# Mutating a minibinder along a strand of a TonB-dependent receptor

The surface this binder covers is mostly a long β-strand at the C-terminal end of the target sequence, where hydrophobic side chains mix with polar and charged ones. The target is a TonB-dependent receptor from an Actinomycetota bacterium, possibly just one domain of it, and the binder has 85 residues. All structures and outcomes here are computed rather than measured, so every statement about binding is a prediction from a modelled interface.

Target sequence: MQSDYYFSKSKIYSYDFSGSYTAFESWVNSFGFNYSITSEINNRMGFYINSSFPFFNLFNIDLRAEKNLFNDLIVSSLDFDELIIRLSIVKNW

Starting binder: DEEAIEAAIANGREAISIFLYAANNPPPDSGVVAEATVVIDLEDDDGDEYVVDIYYKVYVTVYSDDDGSGSVTLLFELTIRRRRR

Predicted starting complex, target first:
């Protein structure tokens, strides 16, 4: 059992900002930004946009796009960036 | 690879068909109805600075409750990752 054992050598700093708004009572939009630093190991930056709305009272549609950047401070060849797009369609009964 | 792209499109069409069928014919039981994952590696080995990986996942699930309520979900996820050599 390891519940609190790596805190002494690594410091993690996380900075988050996000917001949302709803159009036409049912079109929910949100966005966010995060920047995370694991001291002397890596840093990460992320952006997202999310949009959710109903379609003809039949389906609920959720769209999400994220852009993530990763820098490895120890092995720079592990650096990467990525784009992730998600689409979810739900029907309830 | 063009064959991989065509397979990804075919997987997407199949998942949509399963979603529409399940939405109109809700099964009595809950669970995963369909699942597919396609990985497409695109690499330029002529000395370019980075490698691009593309993969996507299609997932259809059904949930139902004893009172006759429930849901069916179609999930598409596309990931494009760029990394240095």
């Amino acid at each position: 059992m390891q519940s609190d054992y790596y805190f002494s050598k690594s410091k993690i700093y996380s900075y988050d900002f996000s917001g949302s708004y709803t159009a036409f009572e049912s079109w929910v939009n949100s966005f966010g930004f995060n920047y995370s630093i694991t001291s002397e190991i890596n840093n990460r930056m992320g952006f997202y946009i999310n949009s959710s709305f109903p379609f003809f009272n039949l389906f609920n549609i959720d769209l999400r796009a994220e852009k993530n950047l990763f820098n490895d401070l120890i092995v720079s060849s592990l650096d990467f960036d990525e784009l992730i797009i998600r689409l979810s369609i739900v029907k309830n009964w | 690879d063009e064959e991989a792209i065509e397979a990804a499109i075919a997987n997407g069409r199949e998942a949509i068909s399963i979603f529409l069928y399940a939405a109109n014919n809700p099964p009595p039981d809950s669970g995963v109805v369909a699942e597919a994952t396609v990985v497409i590696d695109l690499e330029d080995d002529d000395g370019d600075e980075y490698v691009v990986d593309i993969y996507y996942k299609v997932y259809v699930t059904v949930y139902s409750d004893d009172d006759g309520s429930g849901s069916v979900t179609l999930l598409f996820e596309l990931t494009i990752r760029r990394r240095r050599r």

In the starting model, the binder's third strand runs antiparallel to the target's, forming backbone hydrogen bonds from target Asp81 to Trp93. The binder's first helix and the following loop add contacts near the Trp93 end. Each step mutates the baseline, meaning the best design so far, and is compared with it.

## Step 1: A23M, V72L, F76E and R81E

Together, A23M, V72L, F76E and R81E rank far worse. The model cannot place this variant reliably, so its contacts are unknown. In the baseline, binder Ala23 and Val72 hydrogen-bond to target Lys91, binder Phe76 pairs with target Leu87, and binder Arg81 forms a salt bridge with target Glu82. Reversing that charge could cause repulsion, but no mutation can be singled out.

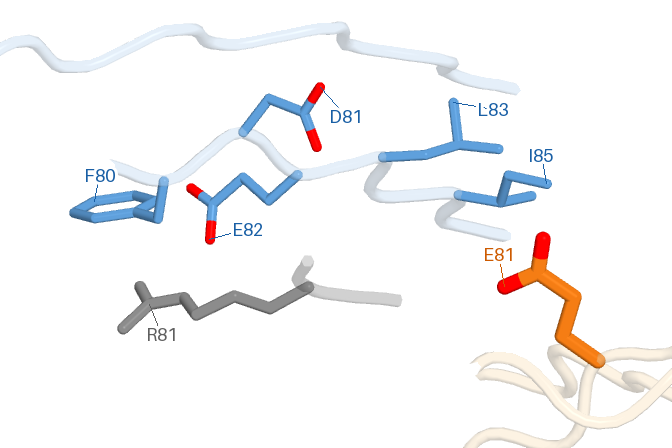
R81E laid onto the earlier pose near target Phe80, Asp81 and Glu82, with the old side chain gray, the new one orange and target residues blue. Only one of the repeated predictions is pictured each time, with dashes for its possible hydrogen bonds; the text follows the consensus of the predictions, so the two can differ.

## Step 2: A23G, S69L, S71N and I80Y

The predicted effect of A23G, S69L, S71N and I80Y is strongly negative, and again the binder's position is uncertain. Besides the helix, the mutations affect both ends of the pairing strand: binder Ser69 and Ser71 lay by target Trp93 and Asn92, while binder Ile80 paired with target Leu83. This step alone cannot divide the blame.

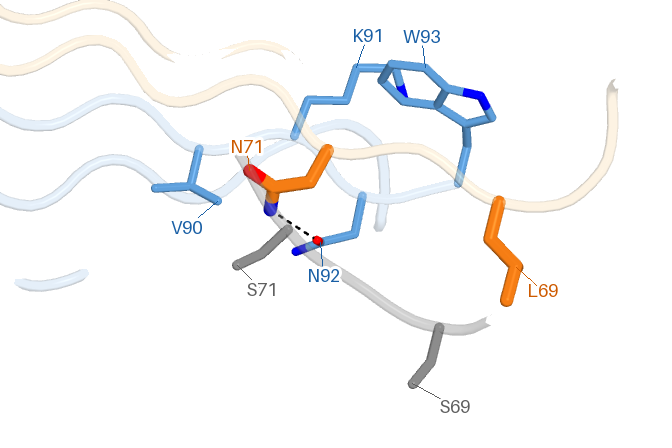
S71N and S69L beside target Val90, Lys91, Asn92 and Trp93.

## Step 3: L75H

L75H is predicted to be harmless, ranking about level with the baseline. Binder Leu75 rested against target Ser88, whereas histidine only grazes Ser88 and Leu87. A small, polar serine offers leucine little hydrophobic surface, so there was probably little to lose. The starting design remains the baseline.

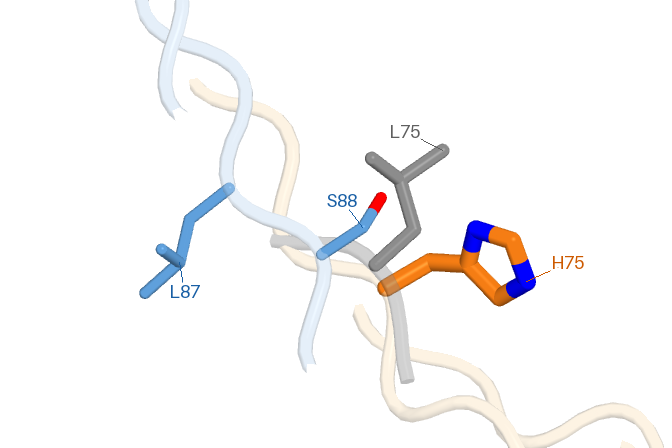
L75H with target Leu87 and Ser88.

## Step 4: A23G

With A23G alone, the modelled interface deteriorates. Binder Ala23 made a backbone hydrogen bond to target Lys91, and glycine keeps no lasting contact. Binder Phe19 also lets go of target Ile89, and binder Pro26 of target Trp93. Glycine lacks alanine's methyl group and tends to destabilize helices, which may loosen this whole region. It could account for part of the decline in step 2.

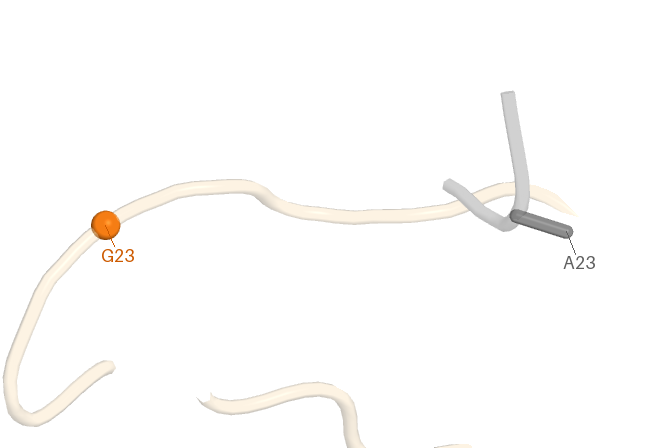
A23G with the old binder laid onto the new pose and no target residue close enough to draw.

## Step 5: S69L

S69L by itself ranks about the same and is not kept. Serine and leucine both just brush target Trp93, so the larger, more hydrophobic side chain finds no additional grip. This mutation is therefore unlikely to have driven the result in step 2.

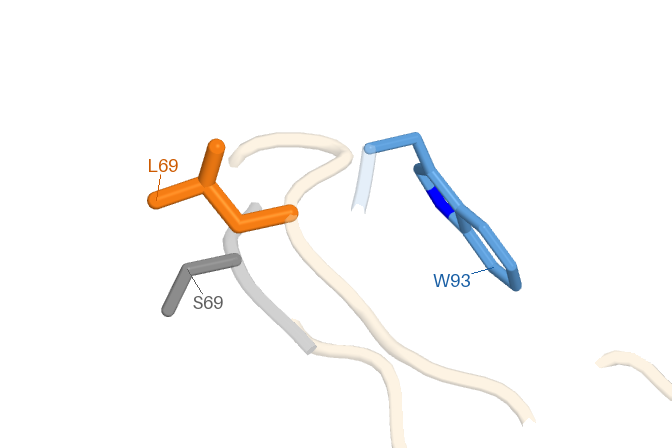
S69L near target Trp93.

## Step 6: L74M

The predicted effect of L74M is neutral. Methionine preserves the backbone hydrogen bonding to target Ile89, while the side-chain contact shifts from Ile89 to target Leu87. One sizeable hydrophobic residue seems able to stand in for another on this nonpolar face of the strand. The baseline keeps leucine.

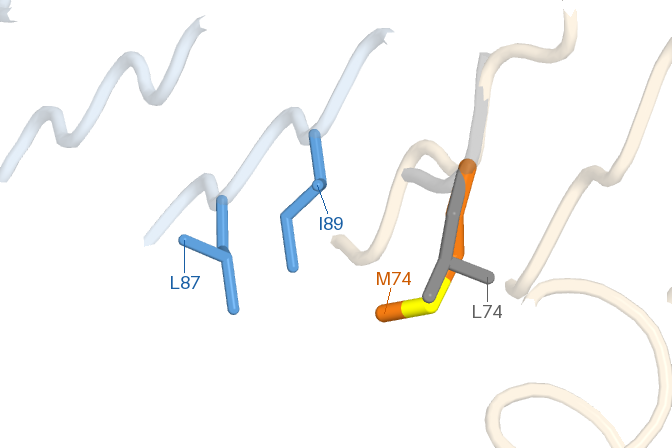
L74M with target Leu87 and Ile89.

## Step 7: F19Y

F19Y leaves the binder about as likely to bind, by the model. Phe19, in the binder's helix, lay against target Phe59 and Ile89. Tyrosine retains only the Ile89 contact, and binder Pro26 slips away from target Trp93. The retained aromatic ring may be enough here, but the added hydroxyl brings no advantage and is not adopted.

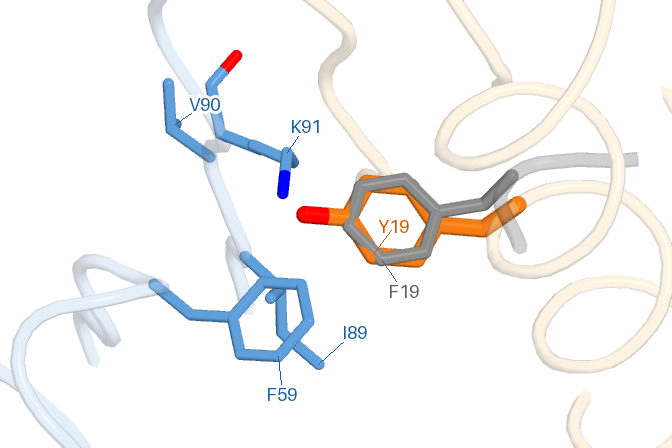
F19Y among target Phe59, Ile89, Val90 and Lys91.

## Step 8: V72E, L74M, F76W and R84A

Combining V72E, L74M, F76W and R84A leaves the ranking essentially unchanged. All the mutated strand positions keep their backbone pairing, and binder Glu72 meets target Trp93 as valine did. Binder Trp76 adds contact with target Ile85 and Leu87, and binder Ala84 settles against target Ser77. Meanwhile, binder position 74 loses its side-chain contact with target Ile89, and binder Pro26 leaves Trp93. Gains and losses may cancel, and the baseline stands.

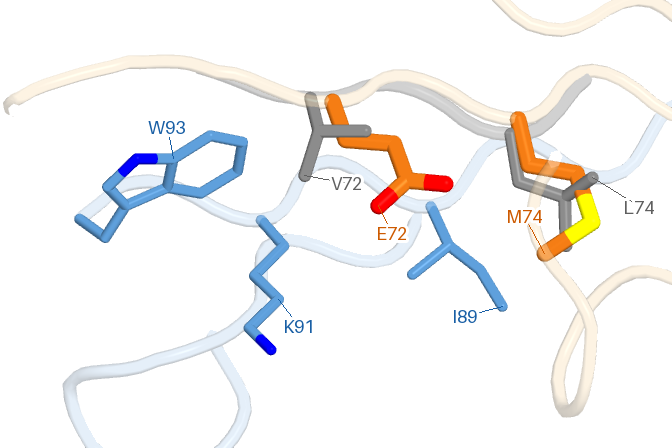
V72E and L74M beside target Ile89, Lys91 and Trp93.

## Step 9: E77L

E77L ranks better and becomes the new baseline. Binder Glu77 formed a salt bridge with target Arg86. Leucine gives that up and only skims target Ile84, Ile85 and Arg86, while binder Leu75 gains contact with Arg86.

The contacts do not fully explain the gain. An exposed salt bridge often contributes little because water competes for both charges, and leucine may better suit the nearby isoleucines and the nonpolar stem of the arginine.

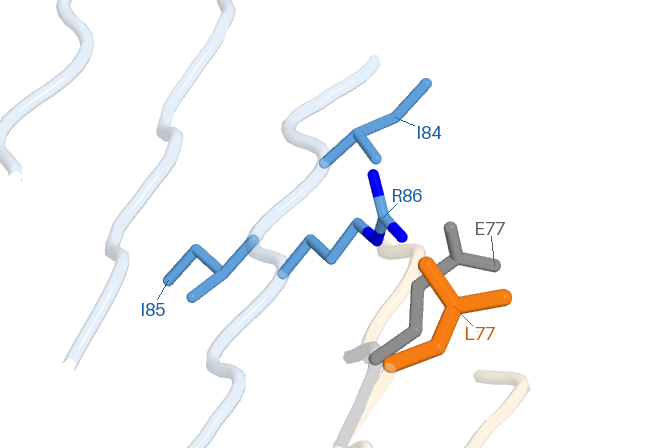
E77L with target Ile84, Ile85 and Arg86.

## Step 10: S69I

S69I is predicted to be helpful, and it joins E77L in the baseline. Isoleucine touches target Trp93 as lightly as serine did, so the contacts offer no explanation. Isoleucine branches at its β-carbon and favors strands more than leucine does, so it may steady the start of the binder's pairing strand. That would fit leucine's neutral result, although leucine was tried on an earlier baseline.

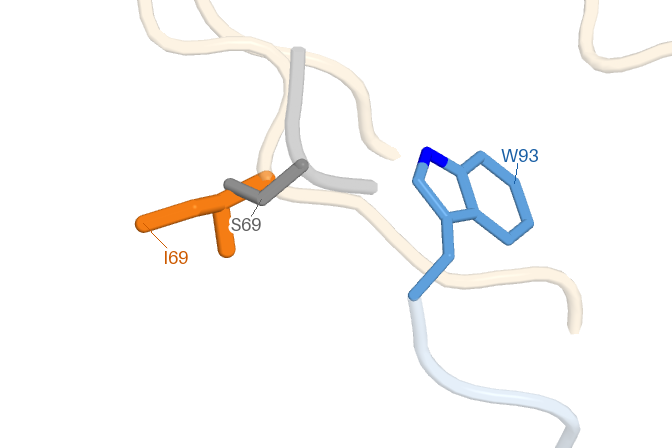
S69I near target Trp93.

## Step 11: L75P

With L75P, the modelled interface holds roughly steady. Binder Leu75 lay against target Arg86 and Ser88, while proline makes only glancing contact with Leu87 and Ser88. Binder Phe19 gains target Val90, and binder Thr79 loses target Ile84. Proline usually disrupts strands, but position 75 falls between the residues that hydrogen-bond to the target, which may explain the tolerance. Leucine stays.

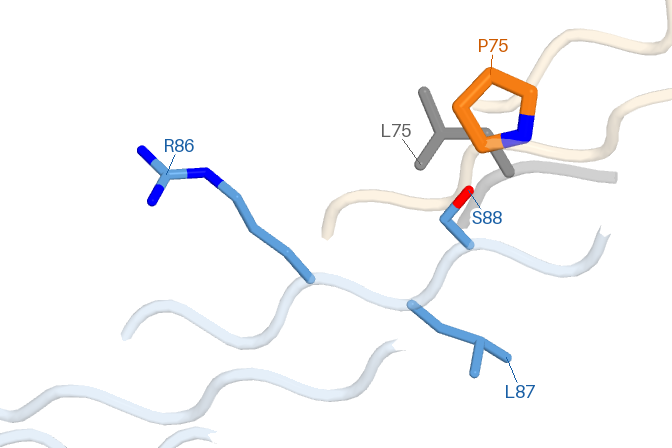
L75P opposite target Arg86, Leu87 and Ser88.

## Step 12: V72A, L75A, L77F and R83E

The variant carrying V72A, L75A, L77F and R83E is less likely to bind, by the model. Binder Ala72 keeps valine's contacts with target Lys91 and Trp93, but binder Ala75 gives up close contact with target Arg86 and Ser88, and binder Thr79 leaves target Ile84. Binder Phe77 and Glu83 move against target Arg86 and Phe80, respectively. The smaller alanines may bury less surface, though no mutation is isolated.

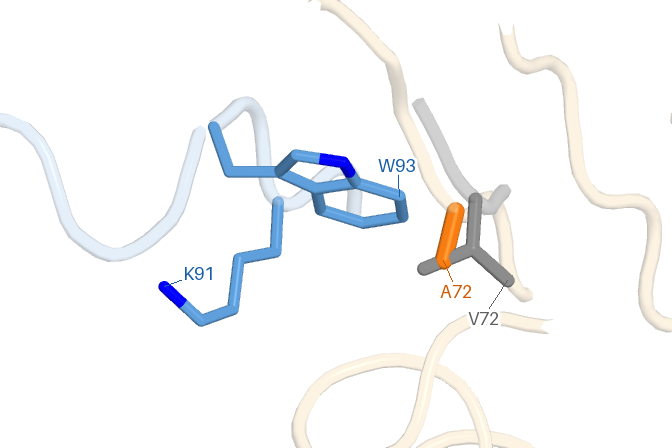
V72A beside target Lys91 and Trp93.

## Step 13: G70I, V72Y, R81N and R85N

G70I, V72Y, R81N and R85N have a negative predicted effect as a group. Binder positions 70 and 72 keep their backbone pairing, but binder Asn81 cannot replace arginine's salt bridge to target Glu82, and binder Asn85 loses a faint contact with target Ser77.

Despite some new contacts elsewhere, binder Phe19, Ala23 and Pro26 part from target Phe59, Lys91 and Trp93, respectively. Extra bulk near Trp93 and the missing salt bridge are both plausible causes.

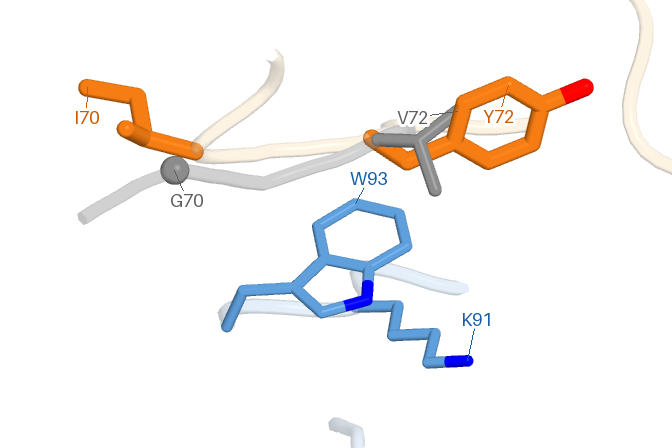
V72Y and G70I with target Lys91 and Trp93.

## Step 14: L74A

L74A makes the modelled interface deteriorate sharply. The backbone still pairs with target Ile89, but the side-chain contact with that residue disappears, as does the one between binder Pro26 and target Trp93. Since methionine was tolerated, even without a close Ile89 contact in step 8, the likely requirement is hydrophobic bulk. Alanine may leave a gap that backbone hydrogen bonds cannot make up for.

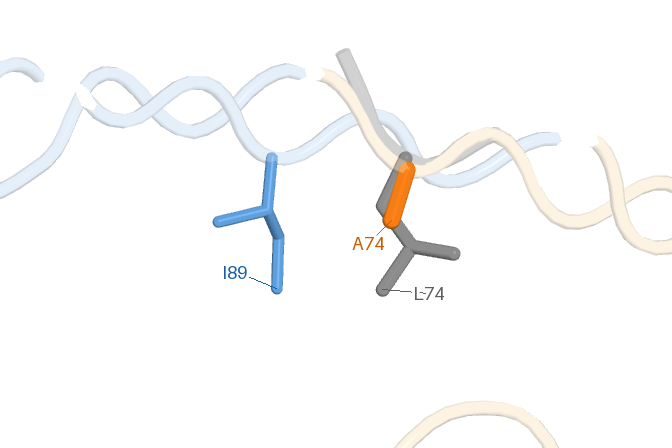
L74A opposite target Ile89.

## Step 15: A22L

A22L ranks worse. Neither alanine nor leucine at this helix position has a lasting contact with the target, so the effect appears indirect. Binder Phe19 loses target Phe59, binder Ala23 loses target Lys91, and binder Pro26 loses target Trp93. The larger side chain may shift the helix and loop away from their partners.

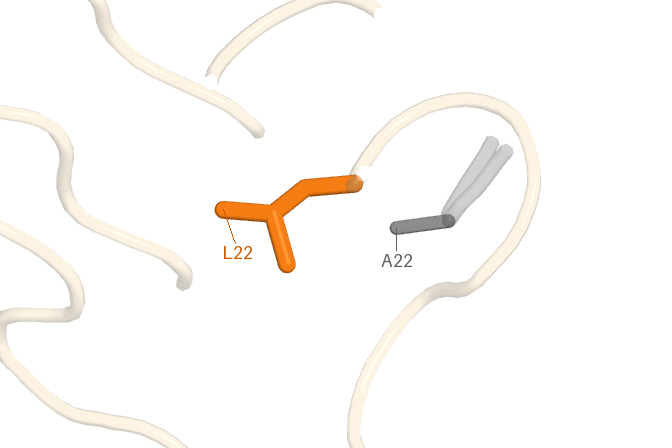
A22L with the old binder laid onto the new pose and no target residue near enough to show.

## Step 16: G70W

G70W is predicted to be harmful. Tryptophan keeps glycine's backbone pairing with target Trp93 without adding side-chain contact, and binder Ser71 trades its close fit against target Asn92 for a hydrogen bond. These modest changes do not clearly explain the result. With isoleucine here in step 13 also belonging to a lower-ranked design, the position may have little room for bulk.

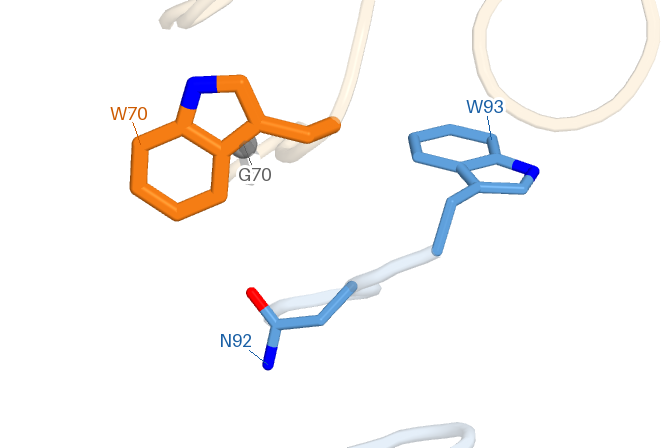
G70W beside target Asn92 and Trp93.

## Step 17: P26L

With P26L, the binder is much less likely to bind, by the model. Pro26, in the binder's loop, sat against target Trp93, while leucine has no stable target contact. Binder Ser71 and Phe76 also lose side-chain contact with target Asn92 and Leu87. Proline rings stack well on aromatic rings, but steps 7 and 8 lost that contact at no clear cost. Proline's rigid shaping of the loop may therefore matter more.

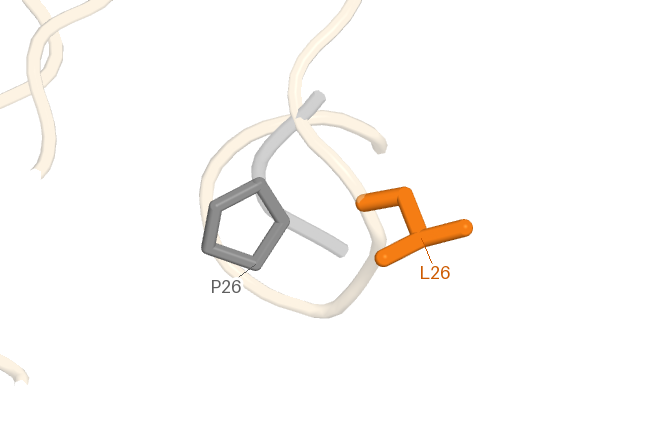
P26L with the old binder laid onto the new pose and no target residue within drawing range.

## Step 18: A7E, V33L, Y50W and L78I

The modelled interface improves with A7E, V33L, Y50W and L78I, and all are carried into the baseline. Binder positions 7, 33 and 50 make no lasting target contact before or after, and binder Ile78 pairs with target Ile85 just as leucine did.

The gains appear elsewhere: binder Pro27 and Val60 reach target Trp93, and binder Ile80 nestles against target Leu83, although binder Thr79 loses target Ile84. A subtle adjustment of the binder's fold could be responsible, but no single mutation can take the credit.

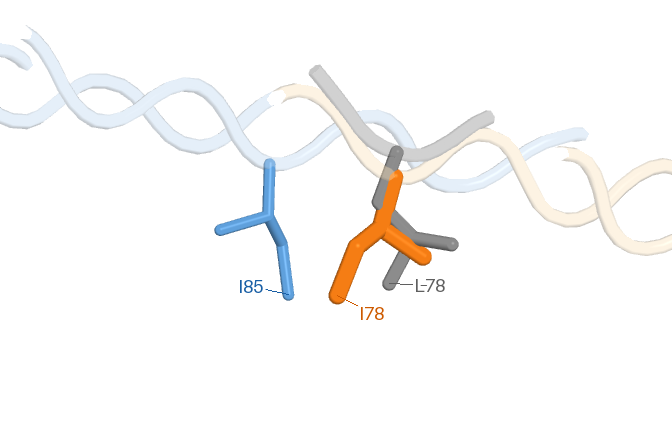
L78I opposite target Ile85.

## Step 19: A23S, S71T, L75N and R83Q

A23S, S71T, L75N and R83Q together rank worse. Binder Thr71, Asn75 and Gln83 form new hydrogen bonds to target Asn92, Ser88 and the Ser77 backbone, respectively. However, binder Ser23 lacks alanine's contact with target Lys91, binder Phe19 shifts from target Phe59 to Leu87, and binder Pro26 and Pro27 both leave target Trp93. The polar gains seem not to repay the lost packing. Serine may unsettle the helix, as glycine seemed to, but it was not tested alone.

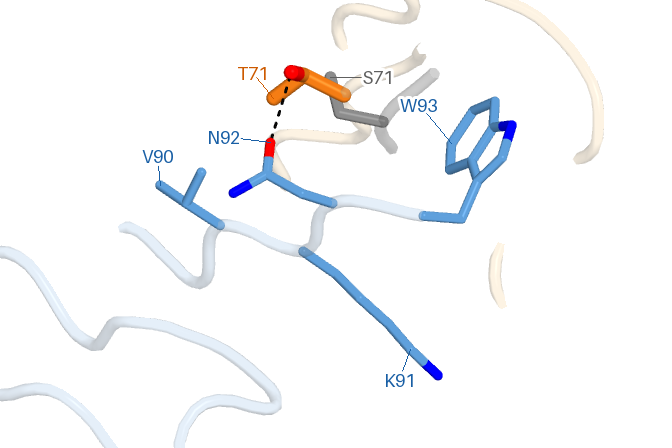
S71T with target Val90, Lys91, Asn92 and Trp93.

## What this target wants from a binder

The best design comes from step 18 and ranks far better than the start, with a confidently predicted interface. It carries A7E, V33L, Y50W, S69I, E77L and L78I.

Final binder: DEEAIEEAIANGREAISIFLYAANNPPPDSGVLAEATVVIDLEDDDGDEWVVDIYYKVYVTVYSDDDGIGSVTLLFLITIRRRRR

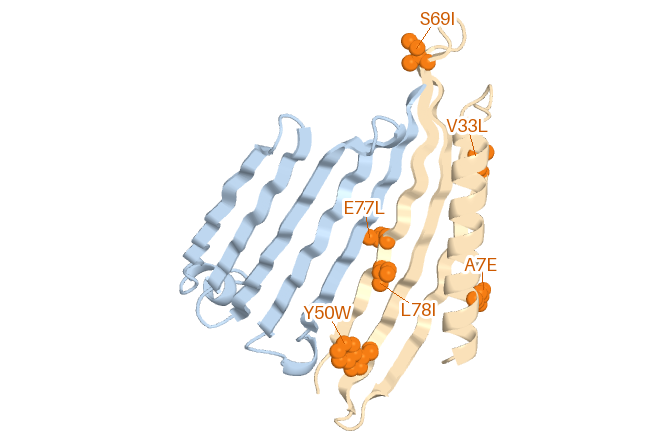
The whole final complex, with the target pale blue, the binder pale orange and side chains that differ from the start as orange spheres.

The predictions favor a long paired strand, with binder positions 70, 72, 74, 76, 78, 80 and 82 hydrogen-bonding to the target's backbone. Along it, they favor a substantial hydrophobic side chain at 74, either leucine or methionine, facing target Leu87 and Ile89. Glycine suits 70, isoleucine suits 69, and leucine is preferred to glutamate at 77, while position 75 is forgiving. Binder Arg81 and Arg82 complement target Glu82 and Asp81 in the final model, though neither was tested alone.

Beyond the strand, the predictions favor keeping the binder's helix and loop intact, with an aromatic ring at 19 by target Ile89, alanines at 22 and 23, and proline at 26. In the best design, binder Pro26, Pro27, Val60 and Val72 gather around target Trp93. The changes to avoid, by the model, are shrinking position 74 to alanine, adding bulk at 22 or 70, putting glycine at 23, replacing Pro26 with leucine, and accepting new hydrogen bonds at the expense of that packing.